# Minibinder edits against a DUF7907 domain-containing protein

A histidine, able both to donate and to accept hydrogen bonds, marks this site on a DUF7907 domain-containing protein from Pleosporales. Nearby lie a tyrosine and loops bearing small and hydrophobic residues. The binder is a 75-residue miniprotein. All structures and effects on binding described here come from prediction, not from laboratory tests.

Target sequence: MKTILAILALSAIGACQEDQKSSPLFQLMIESSNSTLNGTVLGACHQGAVTEGFCYTGKDVAEPPSWSTSFYFNVSSSAEDDIDKQGTIGWTLHGGNFNLTSSMSDLSYDPTSNLAHPIISAGANKYSGNIYFGSCGHLYIADYTDDTTDPATYLNPPAKLENWYICLTRWSYLYWSLVWKVGTKGEPQNPTCQKVRVKRVFNQLASS

Starting binder: GPIIYKLDNLEELKKVLKKIKLPDKFKKEIIEAAKNGKKEKLFTYKNGKKVLEIAVFRDDGKIVLVVYEVSPEEQ

Here is the predicted structure of the unmutated complex.
């Protein structure tokens, strides 16, 4: 029975269900053609004291969320009144007696790599950020200049880029990590990289 | 999870550091970082087969000390 799959695929592409919010917290689900990755969630992974990456967990999005896989969104103070709000991803570091607020900072670049790392840290500025979730919940960065053309062109509205990959990399420690491929053309230099999309899926509160 | 201390002053910090098995040199560096009230300072120290990762920084006038005990096999 393959005809039902084709209809459902068209429905999923053409329309997304409204995010059902019962909590400000969400998981970040991987979408991929690789069935091992697809439908699993990212979690904060230790990259140093008060510093985390976003890492493949192998946990299905339907499993109960944990502290490591629960994120929230901080709207930037410069965000405009539009459908997609500019901001940053927040995460709570849970300690024994206290918790710390952490936020995703600007991407971490290495000039000898074409990968940049999204990094969470305590004390990062939660009032400024340059990431978005689209109407279907997909994580993206806005691009205002298309420099793949001759000459380069100004983009208005900006392009919604989803240059996300899962790669075996080391920022401080080795993980299968979410990374950003720099530029819109070419492939990651790291041969382990697999192209993904990242979708926000809001956590559900227990029903009474 | 890490142990997080939110401390009012340097004397409280010194008391907490006495309970942590670290060389005196690292304790002095942590205290100096807290005195300056600047950017967070990160330290890594092996204690036997365990690794301690320590951050100290100021947040809302408080001294925040974060102590991780991590496994060498995971690092």
């Amino acid at each position: 029975m393959k005809t039902i799959l084709a209809i459902l695929a068209l429905s999923a592409i053409g329309a997304c269900q409204e995010d059902q919010k019962s909590s400000p917290l969400f998981q970040l689900m991987i979408e991929s053609s690789n069935s091992t990755l697809n439908g699993t969630v990212l979690g904060a992974c230790h990259q140093g004291a008060v510093t985390e990456g976003f890492c493949y967990t192998g946990k299905d999005v339907a499993e109960p969320p944990s502290w490591s896989t629960s994120f929230y969104f901080n709207v930037s103070s410069s965000a405009e009144d539009d459908i997609d709000k500019q901001g940053t991803i927040g995460w709570t570091l849970h300690g024994g007696n206290f918790n710390l607020t952490s936020s995703m900072s600007d991407l971490s670049y290495d000039p000898t790599s074409n990968l940049a790392h999204p990094i969470i840290s305590a004390g990062a500025n939660k009032y400024s950020g340059n990431i978005y979730f689209g109407s279907c919940g997909h994580l993206y960065i806005a691009d205002y200049t298309d420099d793949t053309t001759d000459p380069a062109t100004y983009l208005n509205p900006p392009a919604k880029l989803e240059n996300w990959y899962i790669c075996l990399t080391r920022w401080s420690y080795l993980y299968w990590s979410l990374v950003w491929k720099v530029g819109t053309k070419g492939e990651p230099q790291n041969p382990t990289c697999q192209k993904v999309r990242v979708k926000r899926v809001f956590n559900q509160l227990a029903s009474s | 999870g890490p142990i997080i201390y939110k401390l009012d002053n340097l004397e409280e910090l010194k008391k907490v550091l006495k309970k942590i098995k670290l060389p005196d040199k690292f304790k002095k560096e942590i205290i100096e970082a807290a005195k300056n009230g600047k950017k967070e300072k990160l330290f890594t120290y092996k204690n036997g087969k365990k690794v301690l990762e320590i951050a100290v920084f100021r947040d809302d006038g408080k001294i925040v000390l974060v102590v991780y005990e991590v496994s060498p096999e995971e690092q």

At the start, binder E53 hydrogen-bonds to that histidine, H46, and to target Y173. Binder A55, V66 and Y68 gather around target A49 and V50, while binder I4 and V64 meet target L100. A script chooses the edits, which always refer to binder positions. Each mutant is built on, and compared with, the best design so far, called the working design.

## 1. Q75E

Q75E is predicted to be neutral. The terminal glutamine lies against target Y173, whereas glutamate makes no lasting contact. That contact appears to be worth little, and Q75 stays.

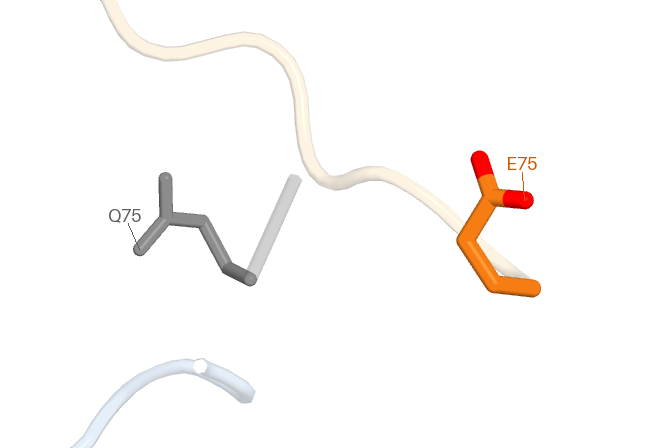
Q75E, with the old binder laid onto the new pose and no target residue near enough to draw; close-ups show old side chains in gray, new ones in orange and target residues in blue. Each close-up shows one of several predicted models, with close polar atoms joined by dashes; the discussion ignores those that don't recur across predictions.

## 2. K41T, F57L, D59Q

With K41T, F57L and D59Q, predicted binding is improved. On strand 3, leucine packs against target A122 as phenylalanine did. D59 had no stable partner, but the longer, uncharged glutamine hydrogen-bonds to the A122 backbone. Neither residue at binder position 41 holds a contact. The new bond is a plausible cause, though the edits are not separated. All three enter the working design.

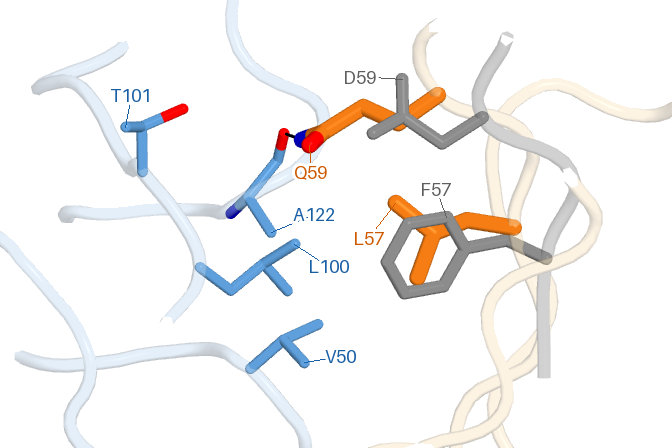
F57L and D59Q with target V50, L100, T101 and A122.

## 3. K39L

K39L leaves predicted binding essentially unchanged. The loop lysine rests on target G123 and hydrogen-bonds to its backbone, while leucine only grazes it. Binder E53 also loses its packing on target G48. These contacts seem dispensable here, but the edit offers no gain and K39 stays.

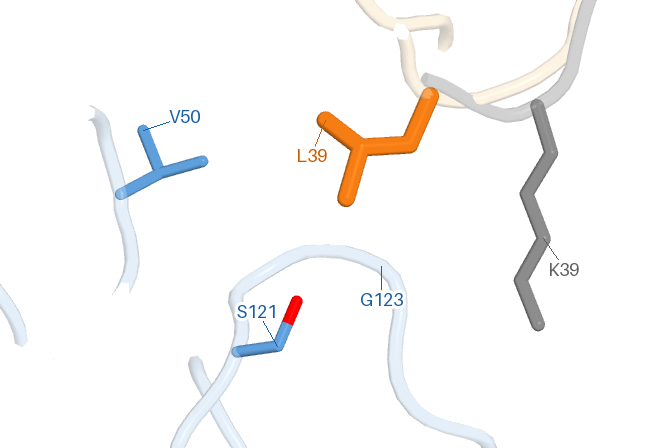
K39L with target V50, S121 and G123.

## 4. I4Q, V64F, Q75F

I4Q, V64F and Q75F together are predicted to be strongly deleterious, and the mutant cannot be placed reliably on the target. In the working design, I4 on strand 1 lies against target G95, F98 and N99, V64 on strand 4 meets target L100, and Q75 brushes target R170 and Y173. A polar residue at position 4 or a bulky ring at 64 could disrupt the hydrophobic patch, but neither is tested alone.

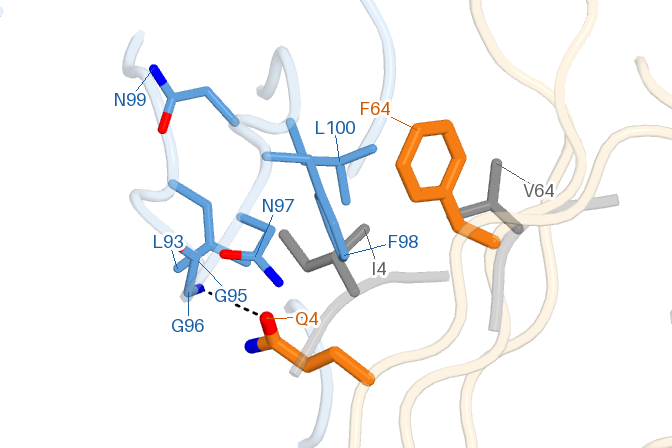
I4Q and V64F with target residues including G95, F98, N99 and L100.

## 5. K50T

K50T is expected to help. Neither side chain at this strand 3 position has a stable target contact, so the effect looks indirect, perhaps reflecting threonine's preference for strands. Elsewhere, binder I4 gains target L93, and binder Q59 gains packing on target L100 and a hydrogen bond to T101. Binder L42 and Y68 lose contact with target A49, and Y68 loses its bond to the target V50 backbone. The edit is carried forward.

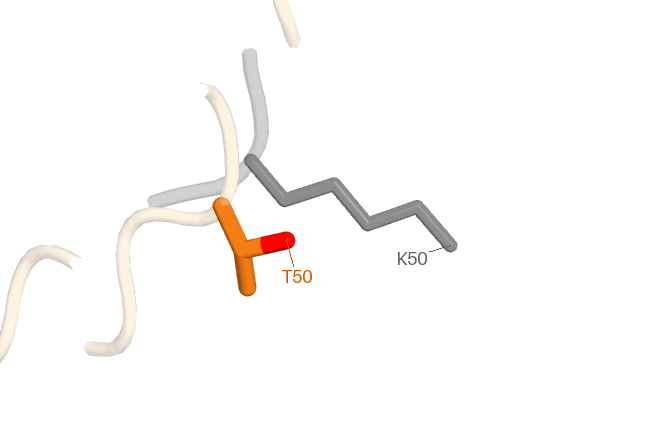
K50T, with no target residue near enough to draw.

## 6. Q59E, Y68P, V70I

Predicted binding is sharply reduced by Q59E, Y68P and V70I, with no dependable pose. Q59 had hydrogen-bonded to target T101 and A122, Y68 had packed on target H46, and V70 had skimmed target Y173. Glutamate cannot donate a hydrogen bond to a backbone carbonyl, and proline may distort strand 4. Either could explain the result.

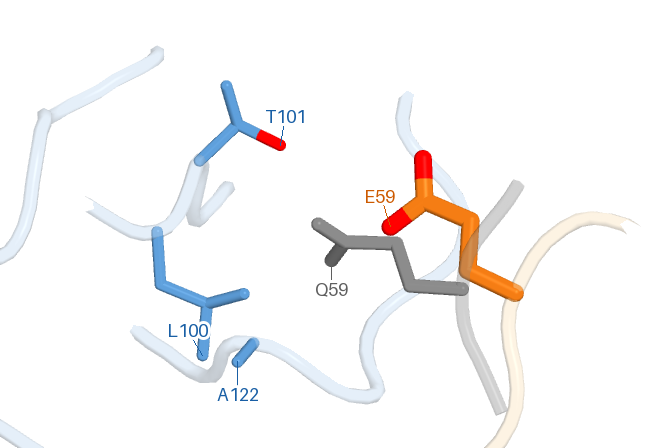
Q59E, laid onto the earlier design's pose, with target L100, T101 and A122.

## 7. E40L, L42R, Y68S

The combination E40L, L42R and Y68S is expected to hurt. On strand 2, L40 keeps contact with target V50 and adds G123, but lacks glutamate's hydrogen bond to target S121. R42 gains packing on target A49 and a bond to T51. Serine at binder position 68 hardly reaches target H46, where tyrosine had packed. The new contacts may not make up for the lost ring or the lost bond.

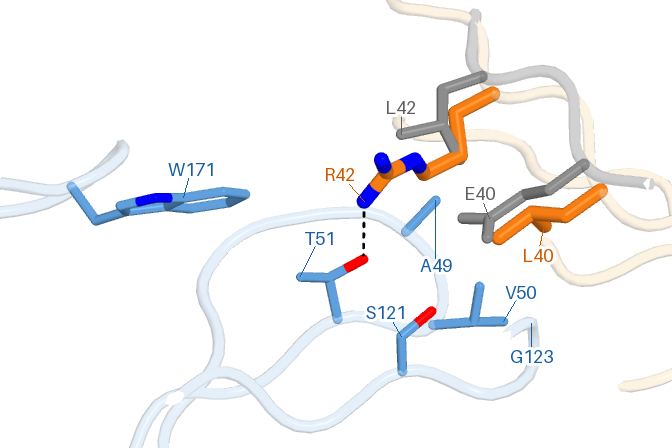
E40L and L42R with target residues including A49, V50, T51, S121 and G123.

## 8. E53M

E53M is predicted to be strongly deleterious, leaving no trustworthy pose. From strand 3, the glutamate hydrogen-bonds to target H46, Y173 and the A49 backbone. Methionine has a similar reach but no carboxylate to accept those bonds. Because this edit stands alone, it is good evidence that the polar network anchors the modelled complex.

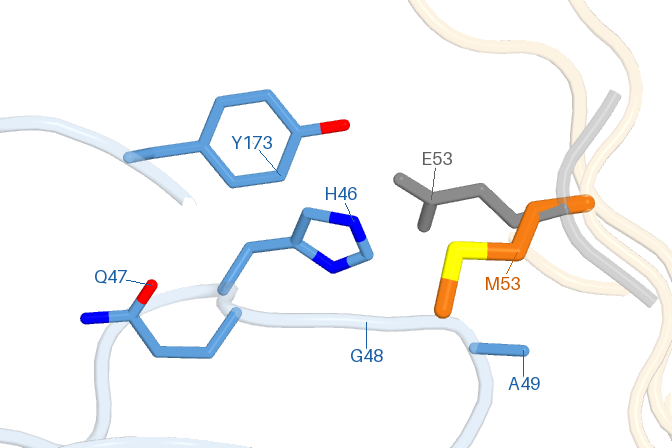
E53M, laid onto the earlier design's pose, with target H46, Q47, G48, A49 and Y173.

## 9. P2L, A55L, E74F

P2L, A55L and E74F are expected to hurt badly, and the binder finds no convincing placement. P2 had packed on target L93 and G95, with a backbone bond to G96. A55 had sat against target V50, and E74 had only brushed target H46 and Y173. Leucine may be too large for the space at position 55, although the other edits could contribute.

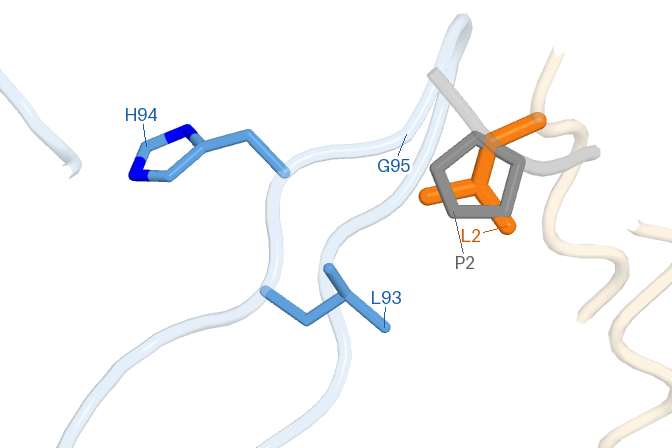
P2L with target L93, H94 and G95.

## 10. P2V, K39Y, L57F

With P2V, K39Y and L57F, predicted binding is greatly reduced. V2 gives up proline's contacts and merely grazes target H94, and Y39 has no stable partner. F57 keeps target A122 and adds L100, while binder Q59 loses L100 and its bond to the target T101 backbone. Binder I4 also loses its backbone bond to target N97. The larger ring may displace Q59, but the changes around the binder's N terminus could matter as much.

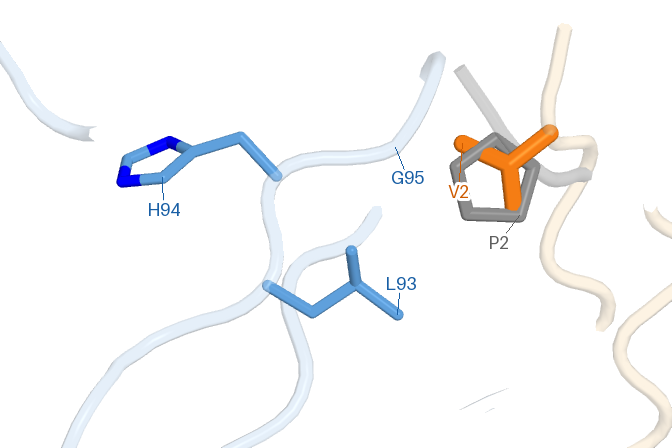
P2V with target L93, H94 and G95.

## 11. K6P, E40K, V66A

K6P, E40K and V66A are predicted to be beneficial, and the pose shifts. P6 still packs on target F98, without lysine's bond to the N99 backbone. K40 drops glutamate's contacts with target V50 and S121, and A66 largely withdraws from target A49 and V50. Binder P2 also loses its hold on target L93, G95 and G96.

In exchange, binder I4 gains target L100, binder A55 gains target A49, and binder K39 bonds to the target A122 backbone. Since the edited residues themselves lose contacts, the benefit may come from better seating overall. All three join the working design.

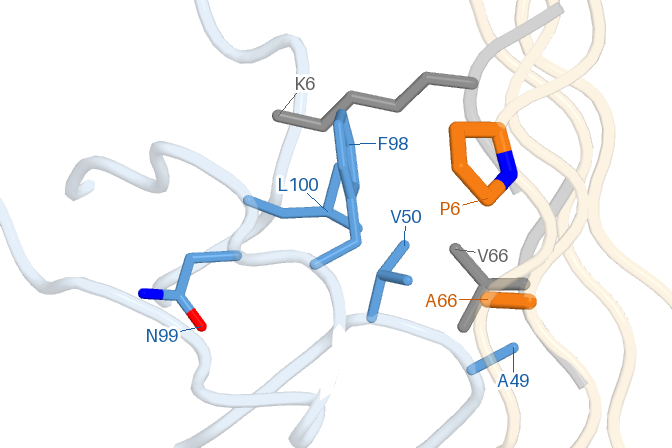
K6P and V66A with target A49, V50, F98, N99 and L100.

## 12. L57I, Q59Y, Y68L

L57I, Q59Y and Y68L reduce predicted binding by a wide margin. I57 still meets target A122. Y59 retains packing on target L100 and bonding to T101, but not glutamine's bond to the N99 backbone. L68 keeps target H46 but loses tyrosine's packing on target A49 and V50 and its bond to the V50 backbone. Binder K39 and A55 lose contacts too, and new ones from binder F43 and T50 apparently do not compensate. Tyrosine's loss at position 68 is a likely contributor, though it is not isolated.

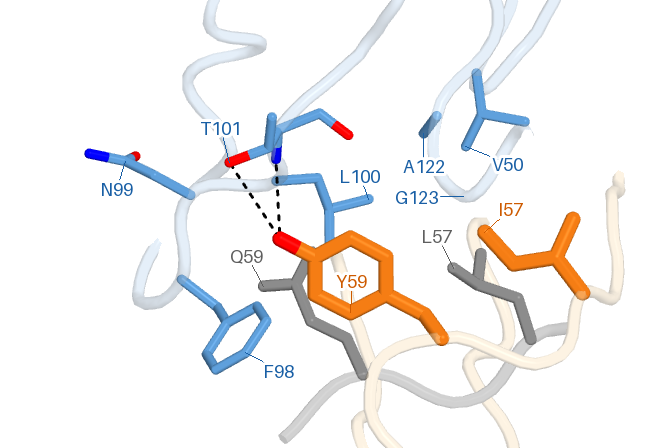
Q59Y and L57I with target residues including N99, L100, T101 and A122.

## 13. L42I

L42I is expected to hurt. The strand 2 leucine has no lasting contact, and isoleucine only skims target L5, A6, A49 and T51. The pose moves, so that binder E53 stops packing on target H46 and binder A55 on target A49, while binder K40 replaces K39 at the target A122 backbone. Branching next to the backbone may alter how the binder's sheet sits.

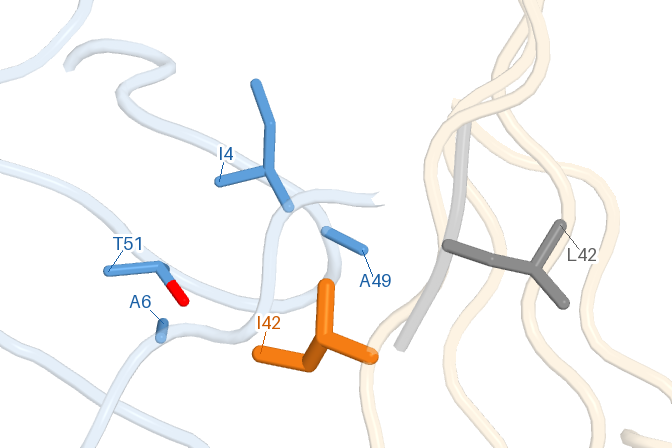
L42I, with the old binder laid onto the new pose, beside target I4, A6, A49 and T51.

## 14. V70I

V70I improves predicted binding. On strand 4, valine scarcely reaches target Y173, whereas isoleucine packs against it. The extra carbon probably fills a small gap beside the ring while keeping a shape suited to a strand. Binder T41 also gains contact with target A49. The edit is kept. Its benefit here suggests it was not the problem in mutant 6.

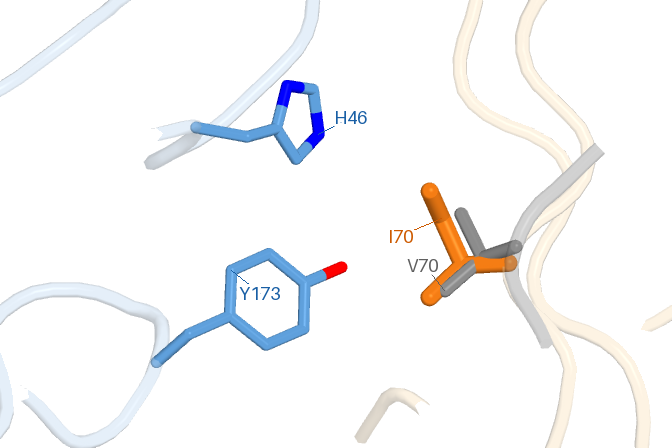
V70I with target H46 and Y173.

## 15. I54V, Q59K, I70V

I54V, Q59K and I70V are predicted to be deleterious. Binder position 54 only brushes target A49 either way. K59 packs on target L100 and bonds to T101, but lacks glutamine's bonds to the target N99 and T101 backbone. V70 still packs on target Y173, yet it reverses a helpful edit, so lysine cannot take all the blame.

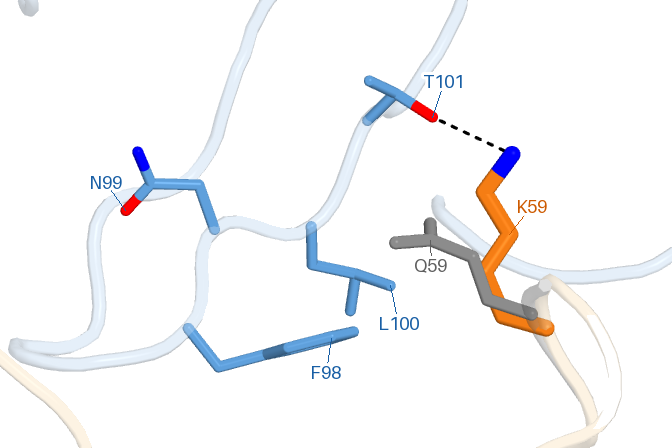
Q59K with target F98, N99, L100 and T101.

## 16. D24E, Q59E, I70V

With D24E, Q59E and I70V, predicted binding is reduced. Binder position 24, on helix 2, has no steady contact in either form. E59 loses glutamine's backbone bonds and its packing on target L100, and only grazes target G123 and A124. Binder T41 and A55 also lose target A49. A carboxylate seems a poor substitute for the amide, although the return to V70, still against target Y173, again clouds the comparison.

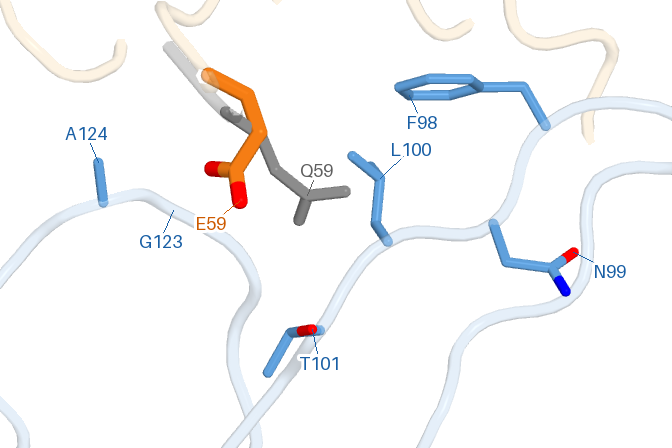
Q59E with target residues including N99, L100, T101, G123 and A124.

## 17. A55P

A55P is expected to hurt severely, and no reliable pose emerges. Alanine's methyl group fits against target A49 and V50. Proline adds a ring and removes a backbone NH, which probably disturbs strand 3 close to the E53 anchor. A55 stays.

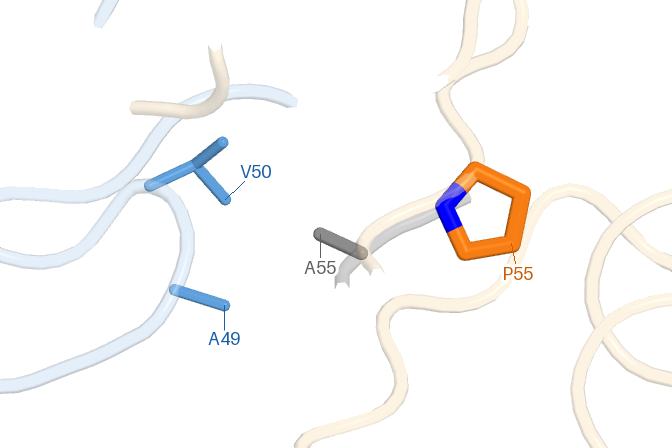
A55P, laid onto the earlier design's pose, with target A49 and V50.

## The resulting design

The best design overall is mutant 14, which carries K6P, E40K, K41T, K50T, F57L, D59Q, V66A and V70I. Its predicted binding is greatly improved over the start, and its interface is modelled with confidence.

Final binder: GPIIYPLDNLEELKKVLKKIKLPDKFKKEIIEAAKNGKKKTLFTYKNGKTVLEIAVLRQDGKIVLAVYEISPEEQ

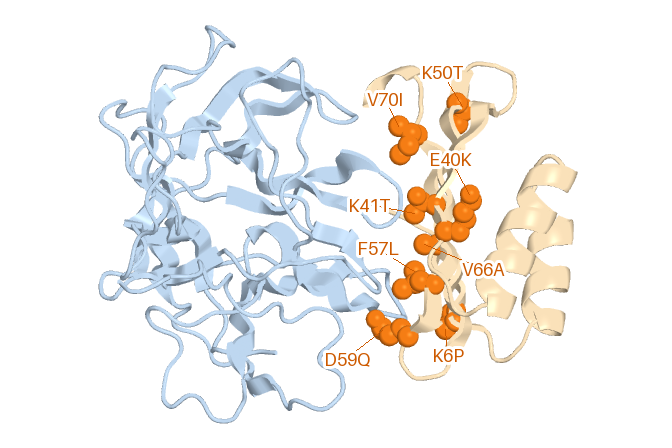
The whole final complex, with the target in pale blue, the binder in pale orange and side chains that differ from the start as orange spheres.

## What this target wants

The predictions favor a glutamate at binder position 53, hydrogen-bonded to target H46, Y173 and the A49 backbone. Around it, they favor a small alanine at 55 against target A49 and V50, and isoleucine over valine at 70 against target Y173. Tyrosine at 68 spans target H46, A49 and V50. Every mutant replacing it fares worse, though always alongside other edits.

Across the site, the favored design covers target F98 and L100 with hydrophobic I4 and V64, adds P6 against F98, and sets L57 on target A122. Glutamine at 59 offers an uncharged amide to the target N99 and T101 backbone. Support for these choices comes from combined edits and is less certain. Threonine is favored at binder position 50, apparently indirectly, while binder positions 39 and 75 tolerate the single substitutions tried.

The predictions argue most directly against methionine at 53, proline at 55 and isoleucine at 42. More tentatively, they disfavor bulk at 55 or 64, a polar side chain at 4 and a charged one at 59. Added contacts do not by themselves improve predicted binding, which seems to depend more on how the binder's sheet sits around the E53 anchor.